# Side-chain edits in a minibinder against a Rhizopus defective in cullin neddylation protein

The starting design is a 79-residue, three-helix minibinder modelled against the defective in cullin neddylation protein of Rhizopus, or possibly one domain of it.

Target: MNCSRMGYITKNEWQHGMKALNVENESKLKVALSTAEQCIEKHDKEFEGLYNFCYPYAKSENQKSMDVEVAIALWQVLLVNRYPIVKSFIQFLQEKKPVKVINKDQWRSLLEFGRDIPEDLSGYDPVSYWPVLFDDFVEWKKKQESDV

Starting binder: SPPKLSEKERKYVLRFLILARIFAKLNGKPFKDISESSADAFIEFLREILEEMAKQYDKDSPFFRFITKAAEDLIEALQ

Modelled complex:
Amino acid sequence: MNCSRMGYITKNEWQHGMKALNVENESKLKVALSTAEQCIEKHDKEFEGLYNFCYPYAKSENQKSMDVEVAIALWQVLLVNRYPIVKSFIQFLQEKKPVKVINKDQWRSLLEFGRDIPEDLSGYDPVSYWPVLFDDFVEWKKKQESDV
Amino acid sequence: SPPKLSEKERKYVLRFLILARIFAKLNGKPFKDISESSADAFIEFLREILEEMAKQYDKDSPFFRFITKAAEDLIEALQ
């Protein structure tokens, strides 16, 4: 069995996790998950930890990068309610199809972008170290607004 | 465009990701016992995730295949 497969938990990892959760029944499992969910909702560092875990977890084991369709689905779960600009970013990816995969740097940068850049894009500095994909997004979004 | 997820669907997938991270972080600890009721609760949770995702994605989408394979691997680990 290839224990390094993307997006999967090995049998040993599963067995260790169940014991560490100390879950003896359904009620304790539900409480543990609700507690963890509340923690990531209240603490940005905990959320960032979950967000960054998802990239290697969801990436195909035979690929260096994540399929853009998987990334989009995960962003709907993780980011859209948290940072409304991400809805526009997803629309950009689907309309212009500038990439077929998302690399790790792009993945981490979107969380930072949503946190730091207002929806009107006023804080975006194209000379910063943003991946080129974000320069393309910002240009697309500004063009969308002028075409209205 | 991506399908809209209900708040219930989003929460199910979010909780699955939280659980997966917890198990991955604890990989180095020996796994000696698991109660039957804990395994049943987790299997039921995984089935609920699969049911909700099936409403949003076709079975051949990369995301649905990822969730399905991950759920199947976790269920097999209980045996």
């Amino acid at each position: 069995m290839n224990c390094s497969r993307m997006g999967y938990i090995t049998k040993n990892e599963w067995q260790h996790g169940m014991k560490a959760l100390n879950v003896e029944n359904e009620s304790k499992l539900k409480v543990a998950l609700s507690t963890a969910e509340q923690c990531i909702e209240k603490h940005d560092k905990e959320f960032e930890g979950l967000y960054n875990f998802c990239y290697p977890y969801a990436k195909s084991e035979n690929q260096k990068s994540m399929d853009v369709e998987v990334a989009i689905a995960l962003w709907q779960v993780l980011l859209v309610n948290r940072y409304p600009i991400v809805k526009s970013f997803i629309q950009f990816l689907q309309e212009k199809k500038p990439v077929k995969v998302i690399n790790k740097d792009q993945w981490r940068s979107l969380l930072e972008f949503g946190r730091d850049i207002p929806e009107d894009l006023s804080g975006y500095d194209p000379v910063s170290y943003w991946p080129v994909l974000f320069d393309d997004f910002v240009e697309w979004k500004k063009k969308q607004e002028s075409d209205v | 465009s991506p399908p809209k997820l209900s708040e219930k669907e989003r929460k199910y997938v979010l909780r699955f990701l939280i659980l997966a991270r917890i198990f991955a972080k604890l990989n180095g600890k020996p796994f000696k016992d698991i109660s039957e009721s804990s395994a049943d609760a987790f299997i039921e949770f995984l089935r609920e995730i699969l049911e909700e995702m099936a409403k949003q994605y076709d079975k051949d989408s990369p995301f649905f295949r990822f969730i399905t394979k991950a759920a199947e691997d976790l269920i097999e680990a209980l045996q």

Helix 1 lies along a largely hydrophobic surface that includes target L33, L50, F53, Y57 and V77. Helix 2 meets target E26 and L29, while helix 3 sets aromatic rings against target Y57, A73 and L74. All structures and binding effects here are computational estimates, still to be tested by experiment. Each step modifies the running best and is compared with it; edited positions always belong to the binder.

## Step 1: R10Y

R10Y is computed to be unfavorable. In helix 1, R10 hydrogen-bonds to the backbone of target V77 and lies against target N81. With tyrosine, the complex cannot be modelled reliably, perhaps because a rigid ring cannot reproduce arginine's flexible reach.

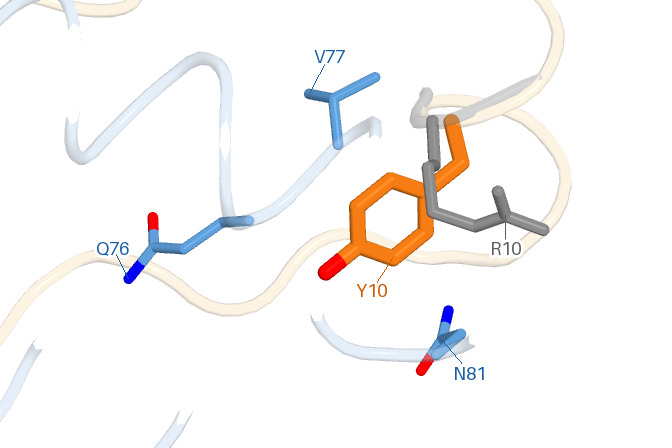
R10Y near target Q76, V77 and N81, with the old side chain gray, the new one orange and target residues blue. In every panel, a dashed line is a polar contact in that particular model; some don't hold up in repeat predictions, and the text doesn't count them.

## Step 2: P2S/P3V/G28P

P2S/P3V/G28P is computed to be neutral and is not kept. In the N-terminal loop, S2 trades contact with target Q94 for a hydrogen bond to target Q76, while V3 loses the backbone bond to that glutamine. These changes may offset each other as the binder shifts. Position 28 stays off the interface.

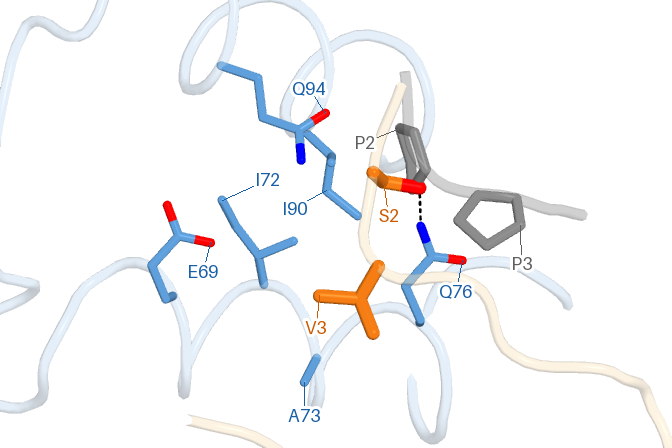
P2S and P3V with target E69, I72, A73, Q76, I90 and Q94.

## Step 3: P3I/K11E/F16Y

The computed effect of P3I/K11E/F16Y is negligible. I3 keeps the backbone bond to target Q76 and reaches target A73, and Y16 hydrogen-bonds to target Y57. However, E11 loses a faint contact with target E37, and contacts with target Q94 and N81 lapse. The running best stands.

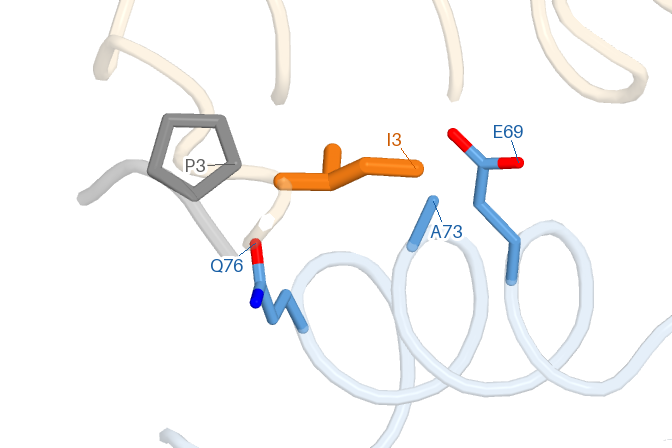
P3I beside target E69, A73 and Q76.

## Step 4: L17Q/N27F/F31A

L17Q/N27F/F31A is computed to be strongly unfavorable, yielding no dependable placement. L17 in helix 1 had rested against target C54, and loop residue F31 against target W14; N27 had no lasting partner. Making one hydrophobic contact polar and truncating another could each contribute.

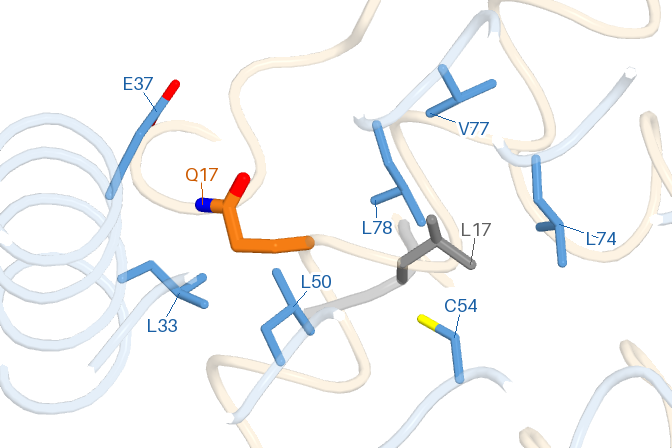
L17Q among target L33, E37, L50, C54, L74, V77 and L78.

## Step 5: E44S

E44S is computed to be strongly favorable and becomes the running best. In helix 2, E44 has no persistent target contact, and serine only grazes target E26. Removing a negative charge near that glutamate may relieve repulsion. The binder resettles, bringing I22, L26 and F42 against target W14, Q15 and M18, respectively, while P2 and L19 lose contacts.

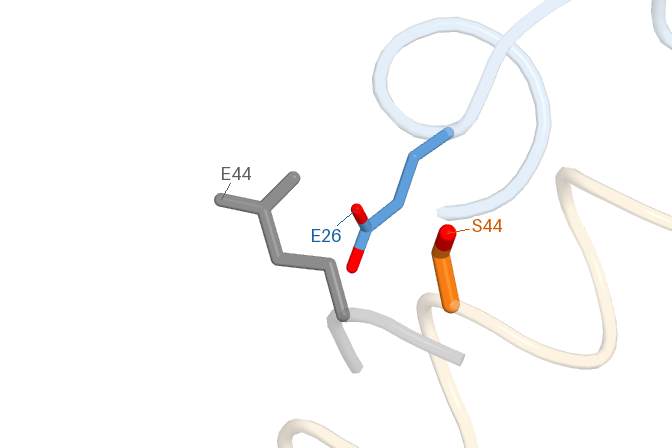
E44S next to target E26.

## Step 6: R21W

For R21W, the computed effect is strongly unfavorable. In the running best, R21 of helix 1 lies along target G49, L50 and F53 and forms a salt bridge with target E46. Tryptophan keeps those neighbors and adds target I40, but cannot pair charges. Extra hydrophobic bulk apparently does not replace arginine's fit.

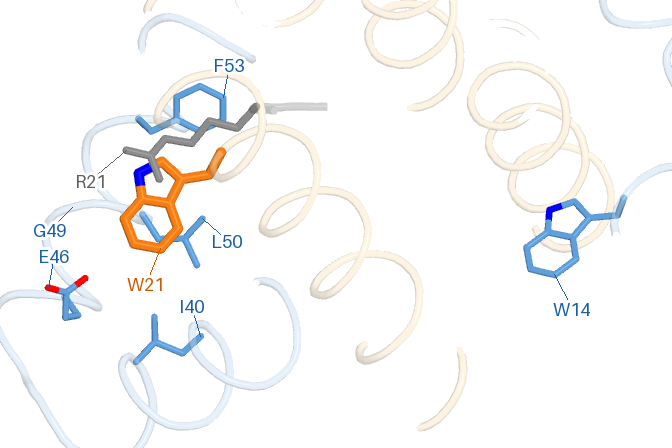
R21W with target W14, I40, E46, G49, L50 and F53.

## Step 7: L19D

L19D is computed to be highly unfavorable, leaving the binding arrangement uncertain. L19 only brushes target M18, so direct contact explains little. Aspartate may be costly to bury near a hydrophobic surface, and it also tends to destabilize helices.

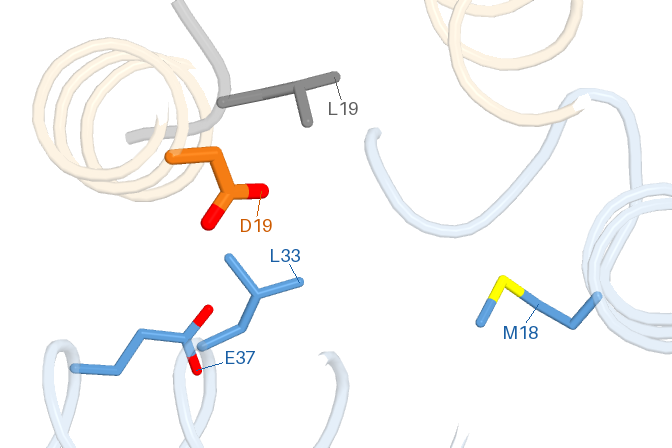
L19D near target M18, L33 and E37.

## Step 8: L17A/S44T/F63Y

Together, L17A/S44T/F63Y are computed to be unfavorable. Alanine gives up leucine's close fit against target C54 and Y57, and T44 loses touch with target E26. In helix 3, Y63 gains a hydrogen bond to target Q76 but leaves target L74. The binder shifts, and lost hydrophobic filling is a plausible cause of the decline.

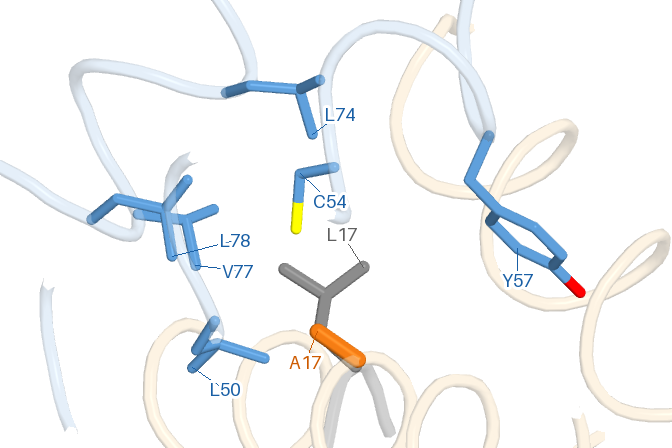
L17A among target L50, C54, Y57, L74, V77 and L78.

## Step 9: S1D/L26M/S38T

S1D/L26M/S38T makes essentially no computed difference and is set aside. D1 loses faint terminal contacts, M26 leaves target Q15, and T38 in helix 2 leaves target V23. P62 gains contact with target E69, which may partly compensate.

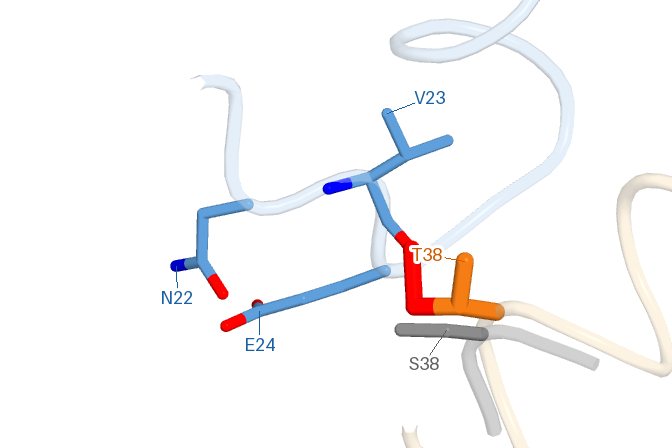
S38T beside target N22, V23 and E24.

## Step 10: A20W/L26H/S44H

A20W/L26H/S44H is computed to be strongly unfavorable. H26 moves from target Q15 to W14, and H44 hydrogen-bonds to target E26. W20 meets the same target rings as alanine, F53 and Y57, while L17 and F42 lose contacts. Crowding by tryptophan is possible, although no edit is isolated.

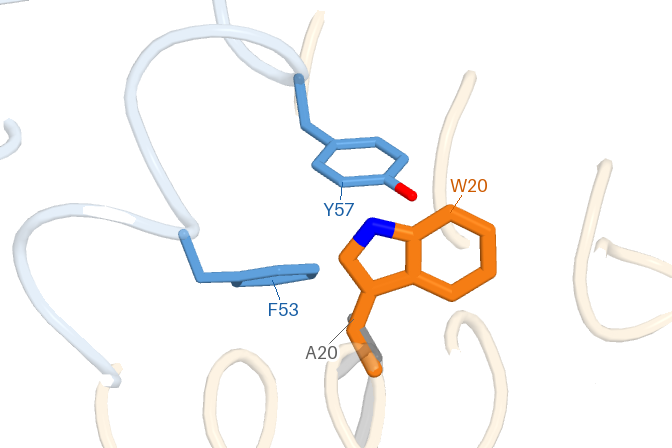
A20W against target F53 and Y57.

## Step 11: L14A/L19E/F31L

The combination L14A/L19E/F31L is computed to be very unfavorable, with no trustworthy model of the complex. It shortens L14, which lay against target E37, and replaces the F31 ring beside target M18. Like step 7, it also puts an acid at position 19, which may again be poorly tolerated.

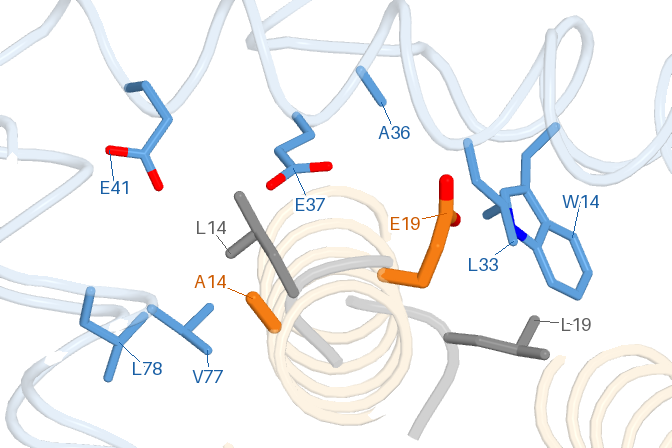
L14A and L19E with target W14, L33, A36, E37, E41, V77 and L78.

## Step 12: L14V

Even alone, L14V is computed to be strongly unfavorable. Valine loses contact with target E37 and only skims target L50 and V77. The binder shifts, and L26 and F42 lose target contacts. Leucine's length probably helps seat helix 1, consistent with the preceding alanine result.

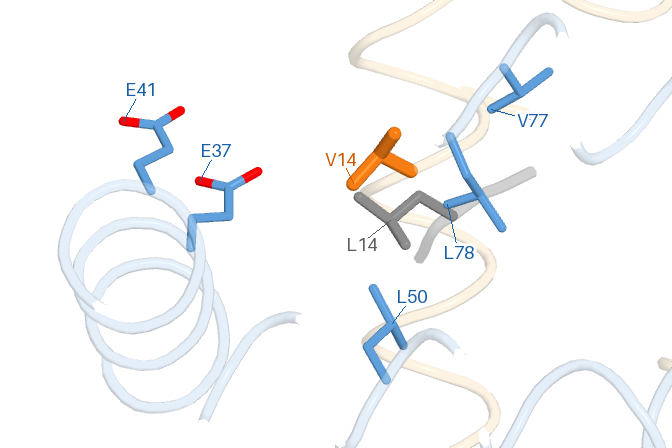
L14V near target E37, E41, L50, V77 and L78.

## Step 13: K25G/S35M/S38E/F66L

K25G/S35M/S38E/F66L has a large, unfavorable computed effect. G25 gives up helix 1 contacts with target K11 and W14, although loop residue M35 now reaches that tryptophan. E38 leaves target V23 and approaches acidic target E24. L66 exchanges target Y57 for L74. Added helix flexibility, repulsion and lost aromatic contact are all possible causes.

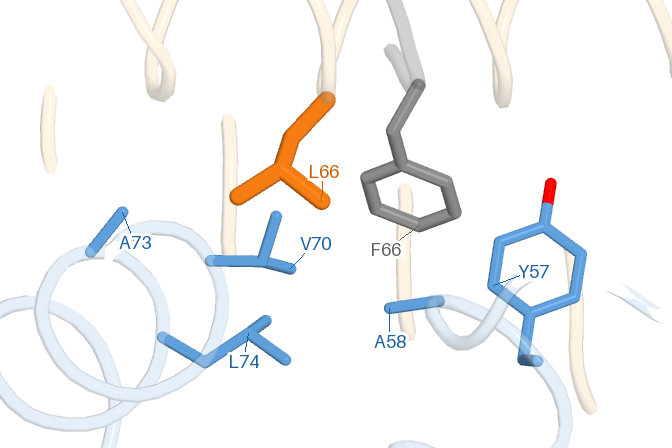
F66L among target Y57, A58, V70, A73 and L74.

## Step 14: P2S/L26M/S37D/S38T

P2S/L26M/S37D/S38T is computed to be favorable, and all its edits carry forward. S2 remains loosely engaged, while M26 moves from target Q15 to W14, a suitable partner for a flexible, sulfur-containing side chain. In helix 2, D37 settles against target E24 despite their like charges, and T38 moves from target V23 to L21. Only S37D is absent from earlier neutral sets, but the changed context prevents crediting it alone.

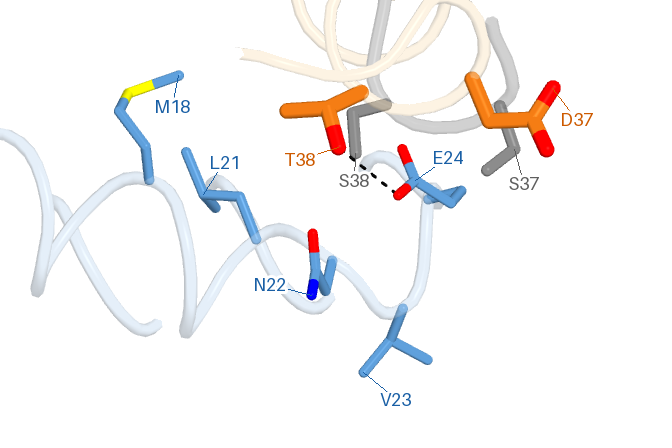
S38T and S37D with target M18, L21, N22, V23 and E24.

## Step 15: R15H/F42M/S61H

A favorable effect is computed for R15H/F42M/S61H, which becomes the running best. In helix 1, H15 replaces a salt bridge to target E37 with a hydrogen bond and fits against target L33, S34 and E37. M42 keeps target L29 but releases L21, and loop residue H61 newly meets target E69. K25 and F45 also gain contacts, suggesting a better overall fit.

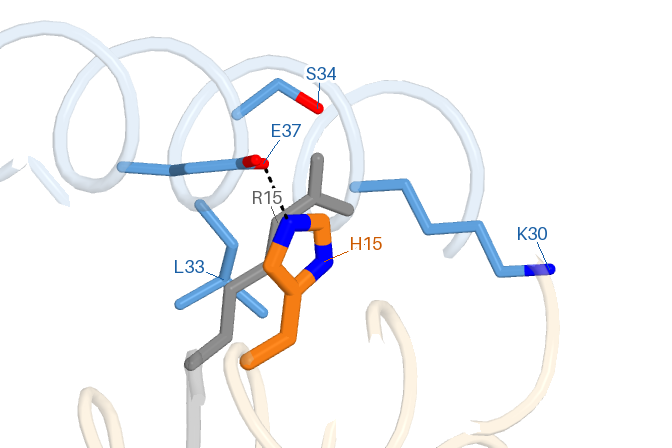
R15H beside target K30, L33, S34 and E37.

## Step 16: I22H/S35Q/A41H/H61K

I22H/S35Q/A41H/H61K is computed to be strongly unfavorable and is dropped. H22 keeps target W14 but loses isoleucine's hydrophobic contacts with target M18 and L21. H41 bonds to the backbone of target E24 but leaves target L29. Q35 disengages and K61 only grazes target E69. The new polar contacts seem not to repay the lost nonpolar ones.

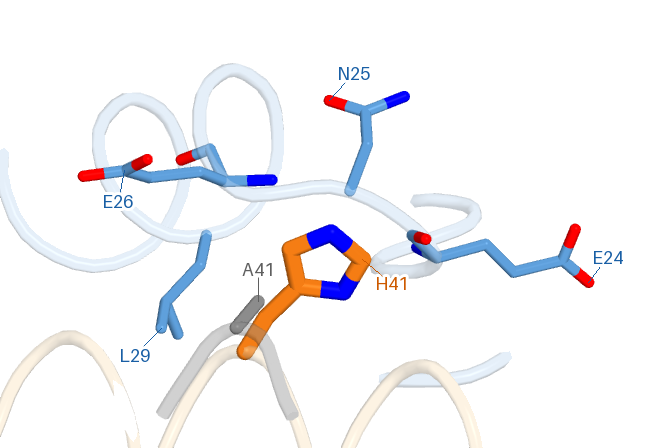
A41H near target E24, N25, E26 and L29.

## What the predictions favor

The best design, from step 15, carries P2S/R15H/L26M/S37D/S38T/F42M/E44S/S61H. It is computed to be far more favorable than the start, with a confidently predicted interface.

Final binder: SSPKLSEKERKYVLHFLILARIFAKMNGKPFKDISEDTADAMISFLREILEEMAKQYDKDHPFFRFITKAAEDLIEALQ

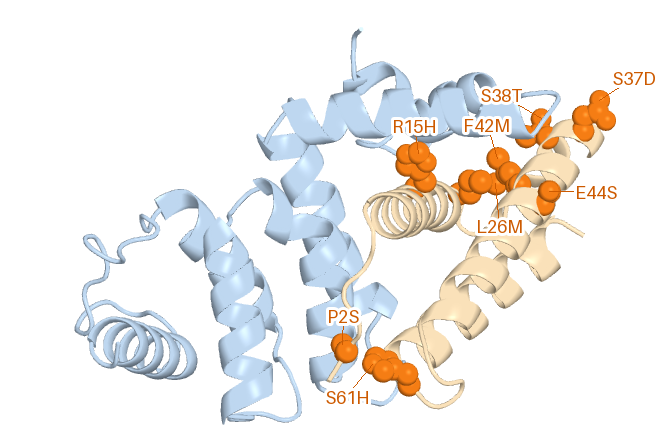
The final complex, with the target pale blue, the binder pale orange and side chains that differ from the start as orange spheres.

Helix 1 carries most of the modelled interface. Single edits support arginine at 10 for the backbone of target V77, arginine at 21 along target L50 and F53 near E46, and leucine at 14 and 19. Grouped edits suggest, less firmly, leucine at 17 by target C54, a small residue at 20 under target F53 and Y57, and isoleucine at 22 by target W14, M18 and L21.

In helix 2, the predictions favor serine over glutamate at 44 near target E26, and the best design places A41, M42 and F45 against target L29. It also sets histidines at 15 and 61 beside target E37 and E69, and retains F63 and F66 against target L74 and Y57.

The predictions argue against acids at 19 or 44, shorter side chains at 14 or 17, and aromatic replacements for either interface arginine at 10 or 21. They also caution against trading hydrophobic fit for an extra hydrogen bond.